# Side-chain substitutions in a minibinder against a tetratricopeptide repeat protein

The target is a tetratricopeptide repeat protein from an Acidimicrobiia bacterium, or possibly one domain of it: MSRPDDLIDEEEAHHHFAAAAFNAVWDLLDVGERSAEDDDLLIDTAFASRWHWRHRADAEPRNFAISAWQLARVHAVTGRNERALEFGRESLDICEREDLSPFYVAYAHEAIARAAHGIGDEDLMAEHLRLGREAAADVEDAEHRQPLEDDLATIG

The starting design is a 64-residue minibinder: MKAIDEMTAEEVIAELREAIREFPDGKASKEALREIEAYEADPSPSSEALARLIKLLFRMAGAR

Predicted structure:
Amino acid sequence: MSRPDDLIDEEEAHHHFAAAAFNAVWDLLDVGERSAEDDDLLIDTAFASRWHWRHRADAEPRNFAISAWQLARVHAVTGRNERALEFGRESLDICEREDLSPFYVAYAHEAIARAAHGIGDEDLMAEHLRLGREAAADVEDAEHRQPLEDDLATIG
Amino acid sequence: MKAIDEMTAEEVIAELREAIREFPDGKASKEALREIEAYEADPSPSSEALARLIKLLFRMAGAR
Repeated sequence: MSRPDDLIDEEEAHHHFAAAAFNAVWDLLDVGERSAEDDDLLIDTAFASRWHWRHRADAEPRNFAISAWQLARVHAVTGRNERALEFGRESLDICEREDLSPFYVAYAHEAIARAAHGIGDEDLMAEHLRLGREAAADVEDAEHRQPLEDDLATIG
Repeated sequence: MKAIDEMTAEEVIAELREAIREFPDGKASKEALREIEAYEADPSPSSEALARLIKLLFRMAGAR
């Protein structure tokens, strides 16, 4: 089966759409009133981003840590807090397995804490807020640390 | 793209411009362009201005 000259390059498409879908999630999060259909699209879009990342030859472990973090966030904001916790733990597992920098470790804890807050598990939330703040304190530059501190402050 | 916490301001802006070029109509892209223009116009930009750019890059971080 032959693919003529006007076929898209699959690697370029995965490269583009991994990023495009990730970016589009934030536009969908900015919609003030989300229907159930909007929530479904939000989640589909985050999974589409992850699927395209899985097909990129240049993907690195931190890309999957960020993808898991985004999946945790979209599940938390749509009220799927048990699933959000699963993805937050996935992000942390990647960070630990791959020895990622404190920036990514802090965001993994932020995802777990946000999910725990949504579940109503105050002890788990407090534990991961503490761990997230500890990791953020290891981020050397204040400019890199500030987004982490801002996001952590939104929990609870 | 290298780890976000290893980037200089110039590297953050370069990555943001790449993401903006790919998604010019996105809300995050429009905000990022405004913030880049303000940052580059300021002869002494604050660390908070750079932190806002880094936050935008993280929102778009899957972009690269």

The site is mostly helical. It includes the target's aromatic Trp69, Phe103, Tyr104 and Tyr107, a stretch from Glu143 to Pro147, and a flank carrying Trp26, Asp27 and Asp30. The binder meets it mainly through its N-terminal loop, Phe23 and helix 3. All structures and changes in binding described here are computed, not measured.

Each step modifies the best design so far and is compared with it. Substituted residues always belong to the binder.

## Lysine 27 to arginine, alanine 51 to methionine

It would seem that changing lysine 27 to arginine and alanine 51 to methionine lowers predicted affinity. Arg27, in helix 2, gains a backbone hydrogen bond to the target's Asp27. Met51, in helix 3, adds target Pro147 to alanine's contacts with Glu143 and Gln146. These gains do not explain the decline, and the starting design stays.

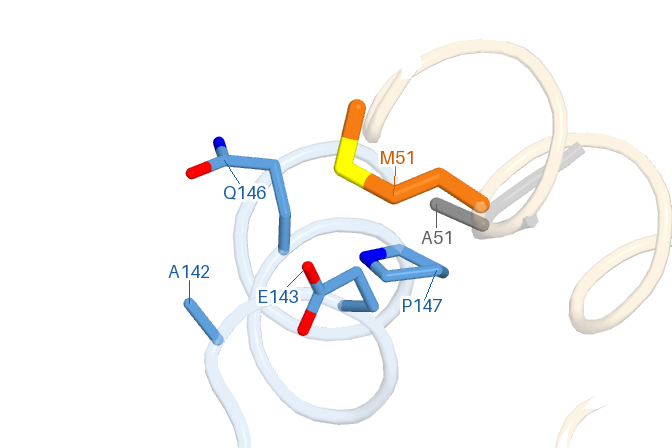
Alanine 51 to methionine beside Glu143, Gln146 and Pro147, with the old side chain gray, the new one orange and target residues blue. Only one of the repeated predictions is pictured each time, with dashes for its possible hydrogen bonds; a bond that most other predictions lack is treated as absent in the text.

## Alanine 51 to lysine, methionine 60 to glutamine

With alanine 51 changed to lysine and methionine 60 to glutamine, predicted binding is severely impaired. No reliable complex emerges, and both are discarded. Lysine may be too long for alanine's place against target Glu143 and Gln146. Met60 hardly reaches the target, but might support the binder's own fold.

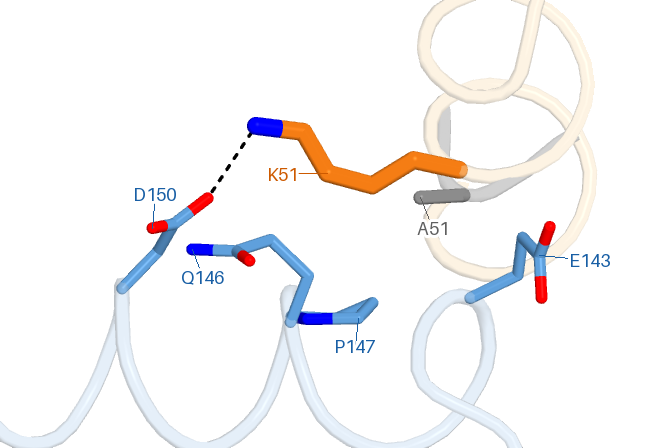
Alanine 51 to lysine, with target Glu143, Gln146, Pro147 and Asp150.

## Alanine 3 to valine, lysine 27 to alanine

If alanine 3 becomes valine and lysine 27 alanine, the binder is expected to bind worse, so neither is kept. Val3 reaches target Arg62 as well as Tyr104, but neighbouring Ile4 loses its backbone hydrogen bond to Tyr104, perhaps because the branched side chain shifts the loop. Ala27 only grazes the target's Asp27.

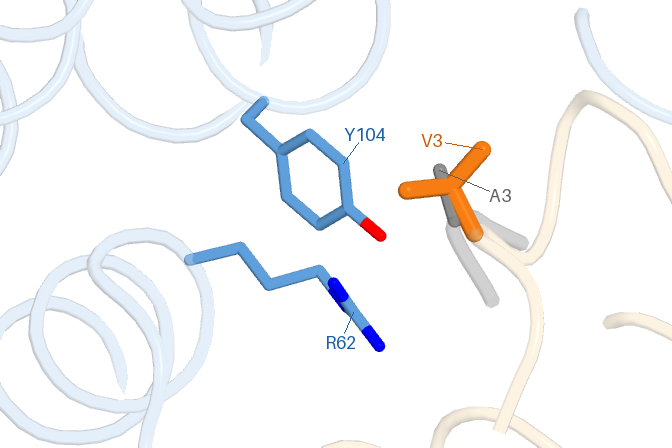
Alanine 3 to valine, with target Arg62 and Tyr104.

## Isoleucine 54 to valine, lysine 55 to serine

Changing isoleucine 54 to valine and lysine 55 to serine appears to raise predicted affinity, and both are carried forward. Val54 keeps target His144 and Pro147 while exchanging Glu143 for Phe103, a better partner for a hydrocarbon side chain. Ser55 still rests on Pro147. Smaller residues may let helix 3 settle closer, and the binder's Asp5 also gains a backbone hydrogen bond to target His144.

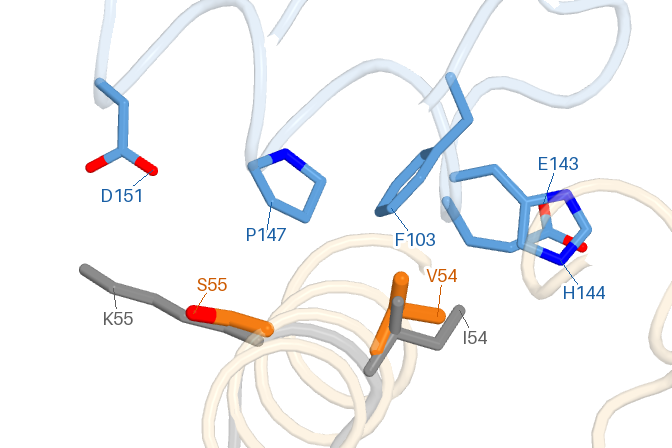
Isoleucine 54 to valine and lysine 55 to serine, with target Phe103, Glu143, His144 and Pro147.

## Serine 47 to histidine, valine 54 to arginine

In terms of modelled binding, the variant with serine 47 to histidine and valine 54 to arginine is greatly impaired. It cannot be placed with confidence and is dropped. Ser47 only brushes target Glu143, whereas Val54 nestles among Phe103, His144 and Pro147, where a long, charged side chain probably fits badly.

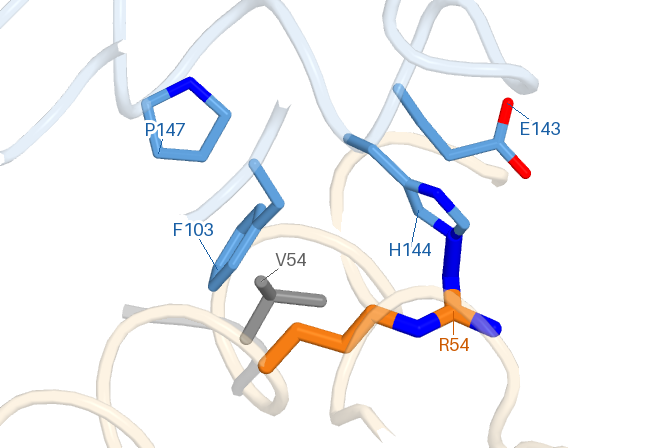
Valine 54 to arginine, with target Phe103, His144 and Pro147.

## Phenylalanine 23 to leucine, arginine 59 to isoleucine

If phenylalanine 23 is changed to leucine and arginine 59 to isoleucine, the binder is predicted to bind far worse. No dependable pose remains, and the pair is rejected. Phe23 had covered target His16, Ala19 and Ala20, while Arg59 lay on Trp26 and formed a salt bridge with Asp30. Losing either the broad ring or the charge could be responsible.

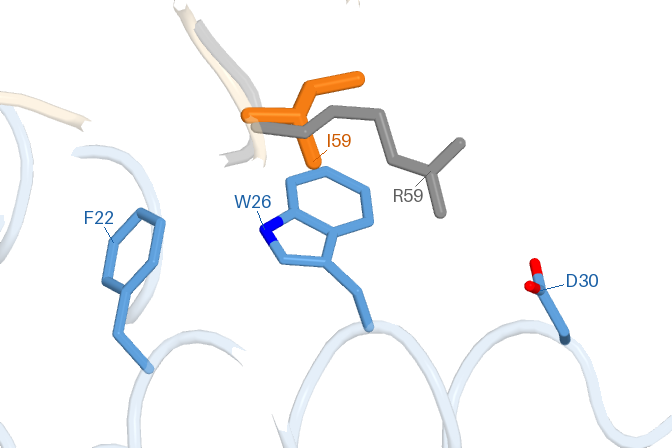
Arginine 59 to isoleucine, laid onto the earlier design's pose, with target Phe22, Trp26 and Asp30.

## Lysine 27 to threonine, alanine 51 to threonine

Changing both lysine 27 and alanine 51 to threonine seems to leave computed affinity lower, and neither is retained. In the best design so far, Lys27 forms a salt bridge with target Asp30, which threonine trades for hydrogen bonds to the target's Asp27. Thr51 keeps target Gln146 and Pro147 but loses Glu143. Either loss may matter.

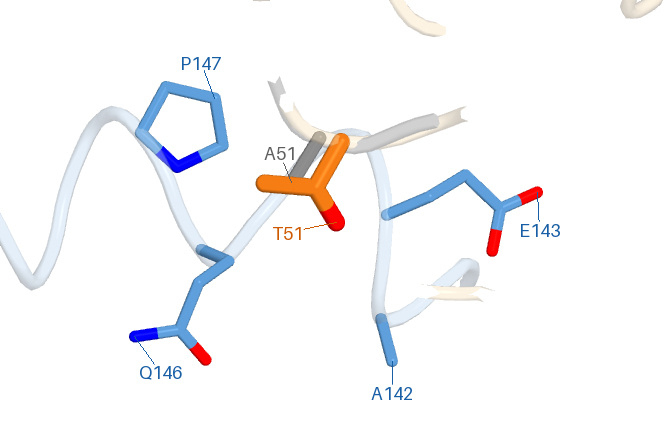
Alanine 51 to threonine, with target Glu143, Gln146 and Pro147.

## Alanine 28 to leucine, alanine 51 to serine

With alanine 28 changed to leucine and alanine 51 to serine, predicted binding is improved, and this becomes the best design so far. In helix 2, Leu28 reaches the target's Trp26, giving its ring a nonpolar partner that alanine did not provide. Ser51 stays compact against target Gln146 and Pro147 while hydrogen bonding to the backbone of Glu143. The gain comes although the binder's Arg59 loses its salt bridge with target Asp30 and approaches the like-charged Arg73.

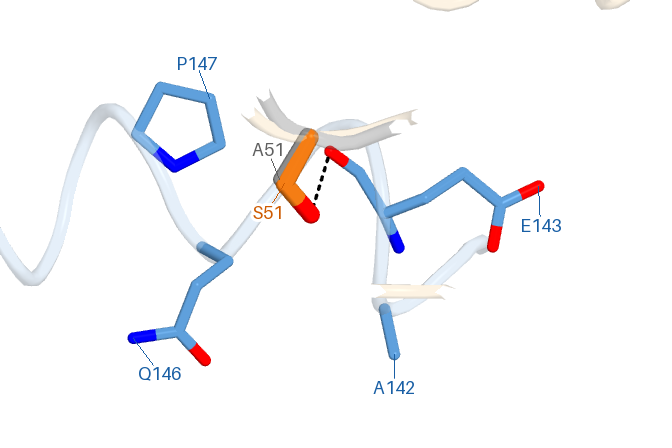
Alanine 51 to serine, with target Glu143, Gln146 and Pro147.

## Leucine 28 to lysine, arginine 64 to leucine

If leucine 28 becomes lysine and arginine 64 leucine, the binder is expected to bind about equally well, so the best design so far stands. Lys28 still lies on target Trp26, presumably through its hydrocarbon stem. The terminal residue 64 makes little contact in either form. The binder's Lys27 loses its salt bridge with target Asp30 at no evident net cost.

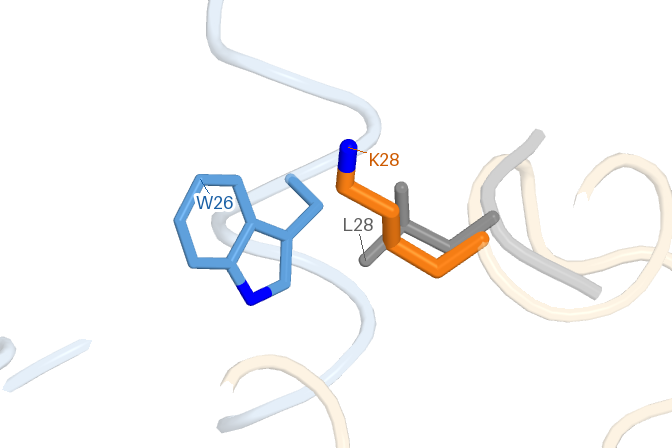
Leucine 28 to lysine, with target Trp26.

## Lysine 27 to proline, valine 54 to arginine

It would seem that changing lysine 27 to proline and valine 54 to arginine leaves predicted affinity far lower, and both are discarded. Arg54 hydrogen bonds to target His144 but gives up Phe103 and Pro147. The binder's Ile4 and Met7 lose their backbone hydrogen bonds to His144, suggesting that arginine displaces the N-terminal loop. Pro27 forfeits the salt bridge with target Asp30 and may strain helix 2.

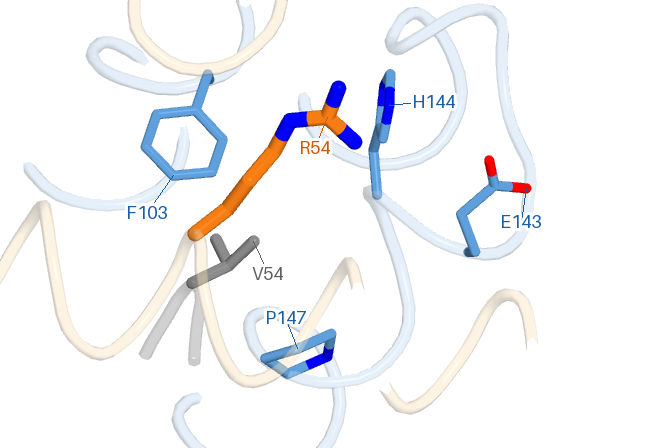
Valine 54 to arginine, with target Phe103, Glu143, His144 and Pro147.

## Lysine 2 to glutamate, aspartate 5 to isoleucine

Modelled binding is badly impaired by changing lysine 2 to glutamate and aspartate 5 to isoleucine. No credible complex forms, and neither is kept. Lys2 is peripheral, but Asp5 hydrogen bonds to target Ser101 and lies against Phe103 and His144. Isoleucine has no polar side-chain group to offer Ser101, which may release the loop.

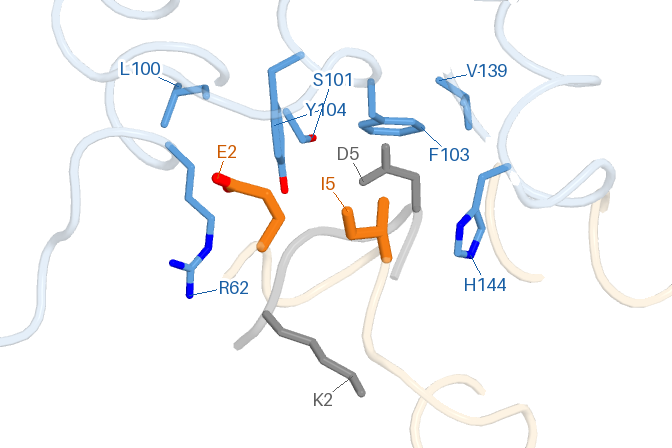
Aspartate 5 to isoleucine and lysine 2 to glutamate, with target Arg62, Ser101, Phe103, Tyr104 and His144.

## Isoleucine 4 to valine, methionine 60 to arginine

If isoleucine 4 is changed to valine and methionine 60 to arginine, the binder is predicted to bind much worse, and the pair is dropped. Val4 preserves isoleucine's contact with target Phe103 and its backbone hydrogen bonds, while Arg60 gains a hydrogen bond to target Asn23. The binder's Lys27 loses its salt bridge, but that also occurred without penalty earlier, so the contacts leave this decline unexplained.

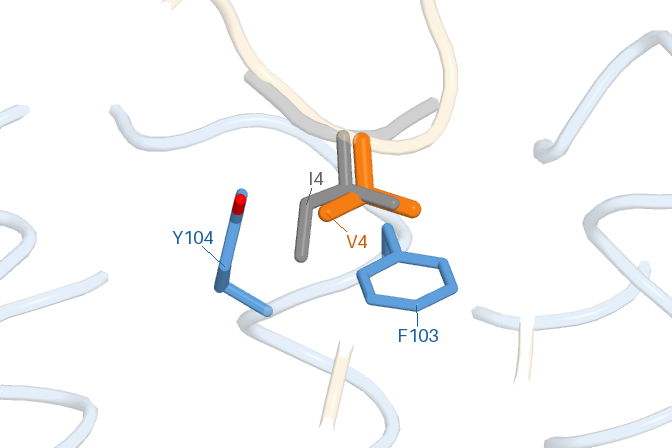
Isoleucine 4 to valine, with target Phe103 and Tyr104.

## Glycine 26 to threonine, serine 51 to threonine

Changing glycine 26 and serine 51 to threonine appears to lower computed affinity, so neither is adopted. Thr26, in the loop before helix 2, only skims the target. Thr51 retains target Gln146 and Pro147 but lacks serine's hydrogen bond to the Glu143 backbone. Its extra methyl group may hold the hydroxyl out of position.

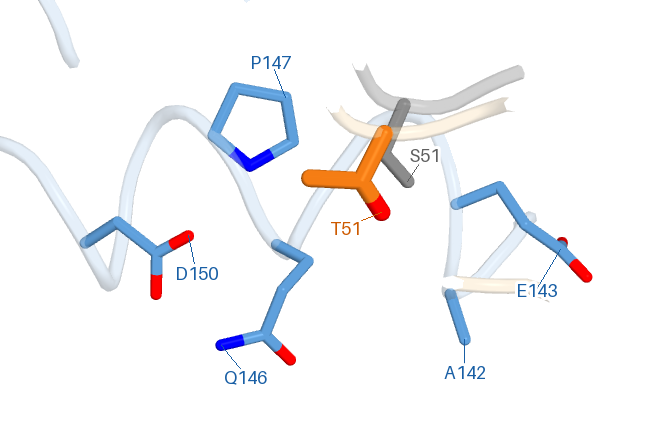
Serine 51 to threonine, with target Glu143, Gln146 and Pro147.

## Valine 54 to arginine, arginine 64 to glutamate

For the variant with valine 54 to arginine and arginine 64 to glutamate, predicted binding is severely impaired. Its placement is unreliable, and it is rejected. Arg64 has only marginal contacts, while Arg54 has now accompanied a large decline with each of three different partners. Crowding beside target Phe103 and His144 is the likelier cause.

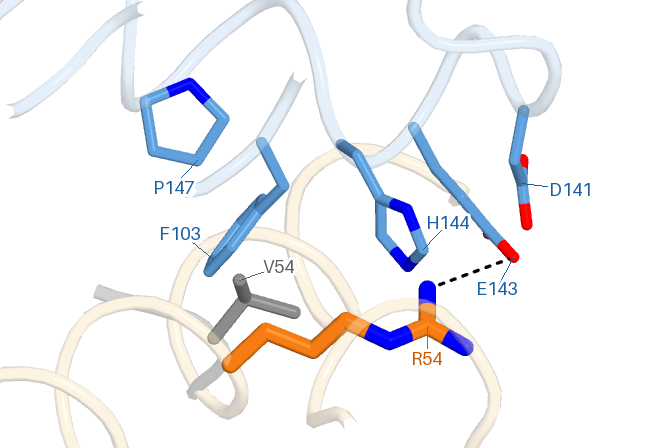
Valine 54 to arginine, with target Phe103, Asp141, His144 and Pro147.

## Isoleucine 4 to valine, phenylalanine 58 to leucine

If isoleucine 4 becomes valine and phenylalanine 58 leucine, the binder is expected to bind far worse, so both are discarded. Phe58, in helix 3, sits among target Trp69, Phe103, Tyr104 and Tyr107. Leucine gains Ile66 but loses Phe103 and Tyr104, apparently underfilling this aromatic pocket. Val4 loses a backbone hydrogen bond to target His144 and, having appeared in another large decline, may share responsibility.

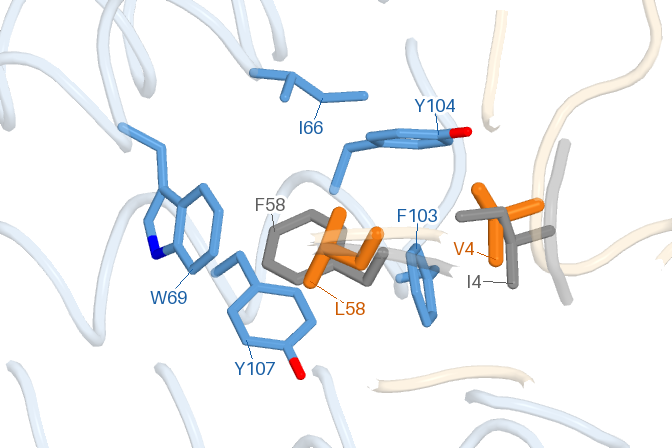
Phenylalanine 58 to leucine and isoleucine 4 to valine, with target Ile66, Trp69, Phe103, Tyr104 and Tyr107.

## Phenylalanine 23 to histidine, leucine 28 to valine

Changing phenylalanine 23 to histidine and leucine 28 to valine seems to reduce predicted affinity, and neither is retained. His23 hydrogen bonds to the target's Asp27 but abandons His16, Ala19 and Ala20. The polar ring probably suits that alanine-rich surface less well. Val28 still touches target Trp26.

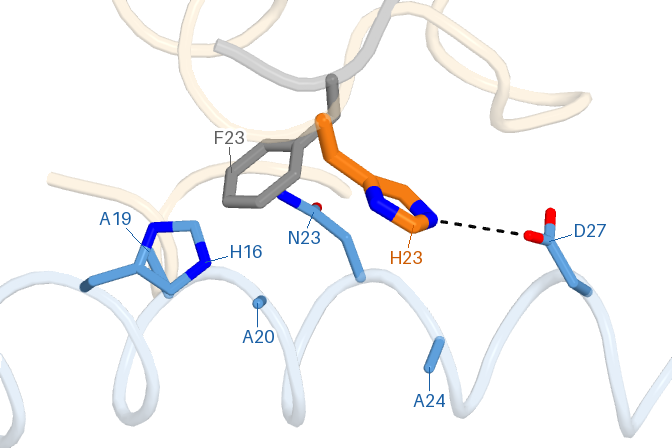
Phenylalanine 23 to histidine, with target His16, Ala19, Ala20, Asn23 and Asp27.

## Glycine 26 to alanine, leucine 50 to methionine

With glycine 26 changed to alanine and leucine 50 to methionine, modelled binding is improved, and both are kept. Ala26 scarcely meets the target, and Met50, in helix 3, lies against target Glu143 as leucine did. The contacts do not account for the gain, though alanine may stiffen the loop and flexible methionine may fit more closely.

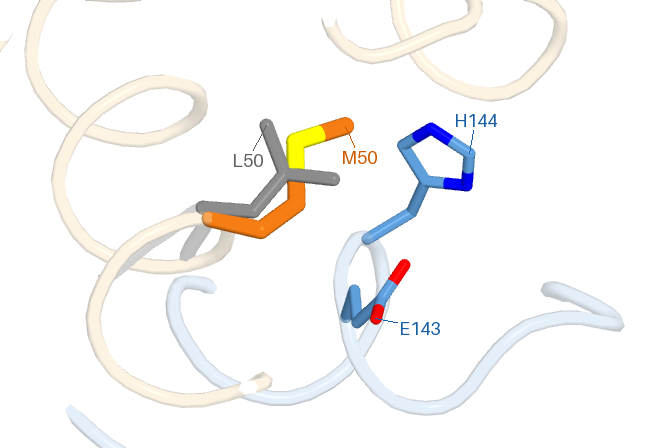
Leucine 50 to methionine, with target Glu143 and His144.

## The resulting design and the preferences of the site

The best design overall has this sequence: MKAIDEMTAEEVIAELREAIREFPDAKLSKEALREIEAYEADPSPSSEAMSRLVSLLFRMAGAR

It carries Ala26, Leu28, Met50, Ser51, Val54 and Ser55. Its interface is modelled with confidence, and its predicted binding is far better than that of the starting design.

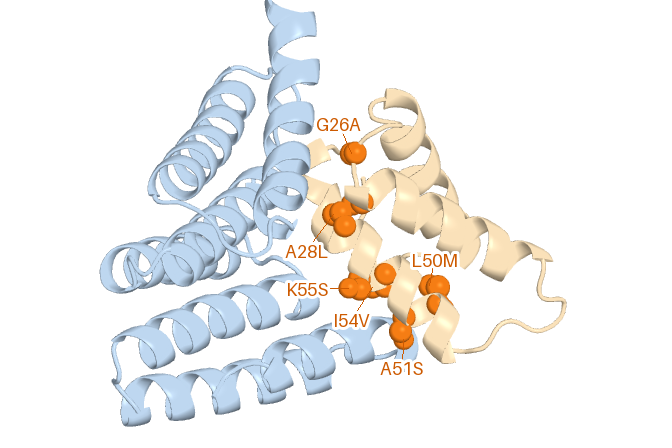
The whole final complex, with the target pale blue, the binder pale orange and side chains that differ from the start as orange spheres.

Because substitutions came in pairs, preferences at single positions remain inferences. The predictions favor phenylalanine at binder position 58, in the target's aromatic pocket, and at 23, over target Ala19 and Ala20. They favor keeping the binder's Ile4 and Asp5, whose loop hydrogen bonds to target Ser101, Tyr104 and His144. Against target Trp26, they support arginine at 59, which finally pairs with target Asp151, and leucine or lysine at 28. Lysine is worth keeping at 27, beside the target's Asp27 and Asp30.

Where helix 3 crosses target Glu143 to Pro147, the predictions favor small side chains: serine at 51 and 55, and nonpolar valine at 54, with methionine alongside at 50. They disfavor arginine at 54, anything larger than serine at 51, shortening Ile4, replacing either phenylalanine, and polar replacements for Met60. A new hydrogen bond appears to be a poor exchange when it costs close nonpolar packing.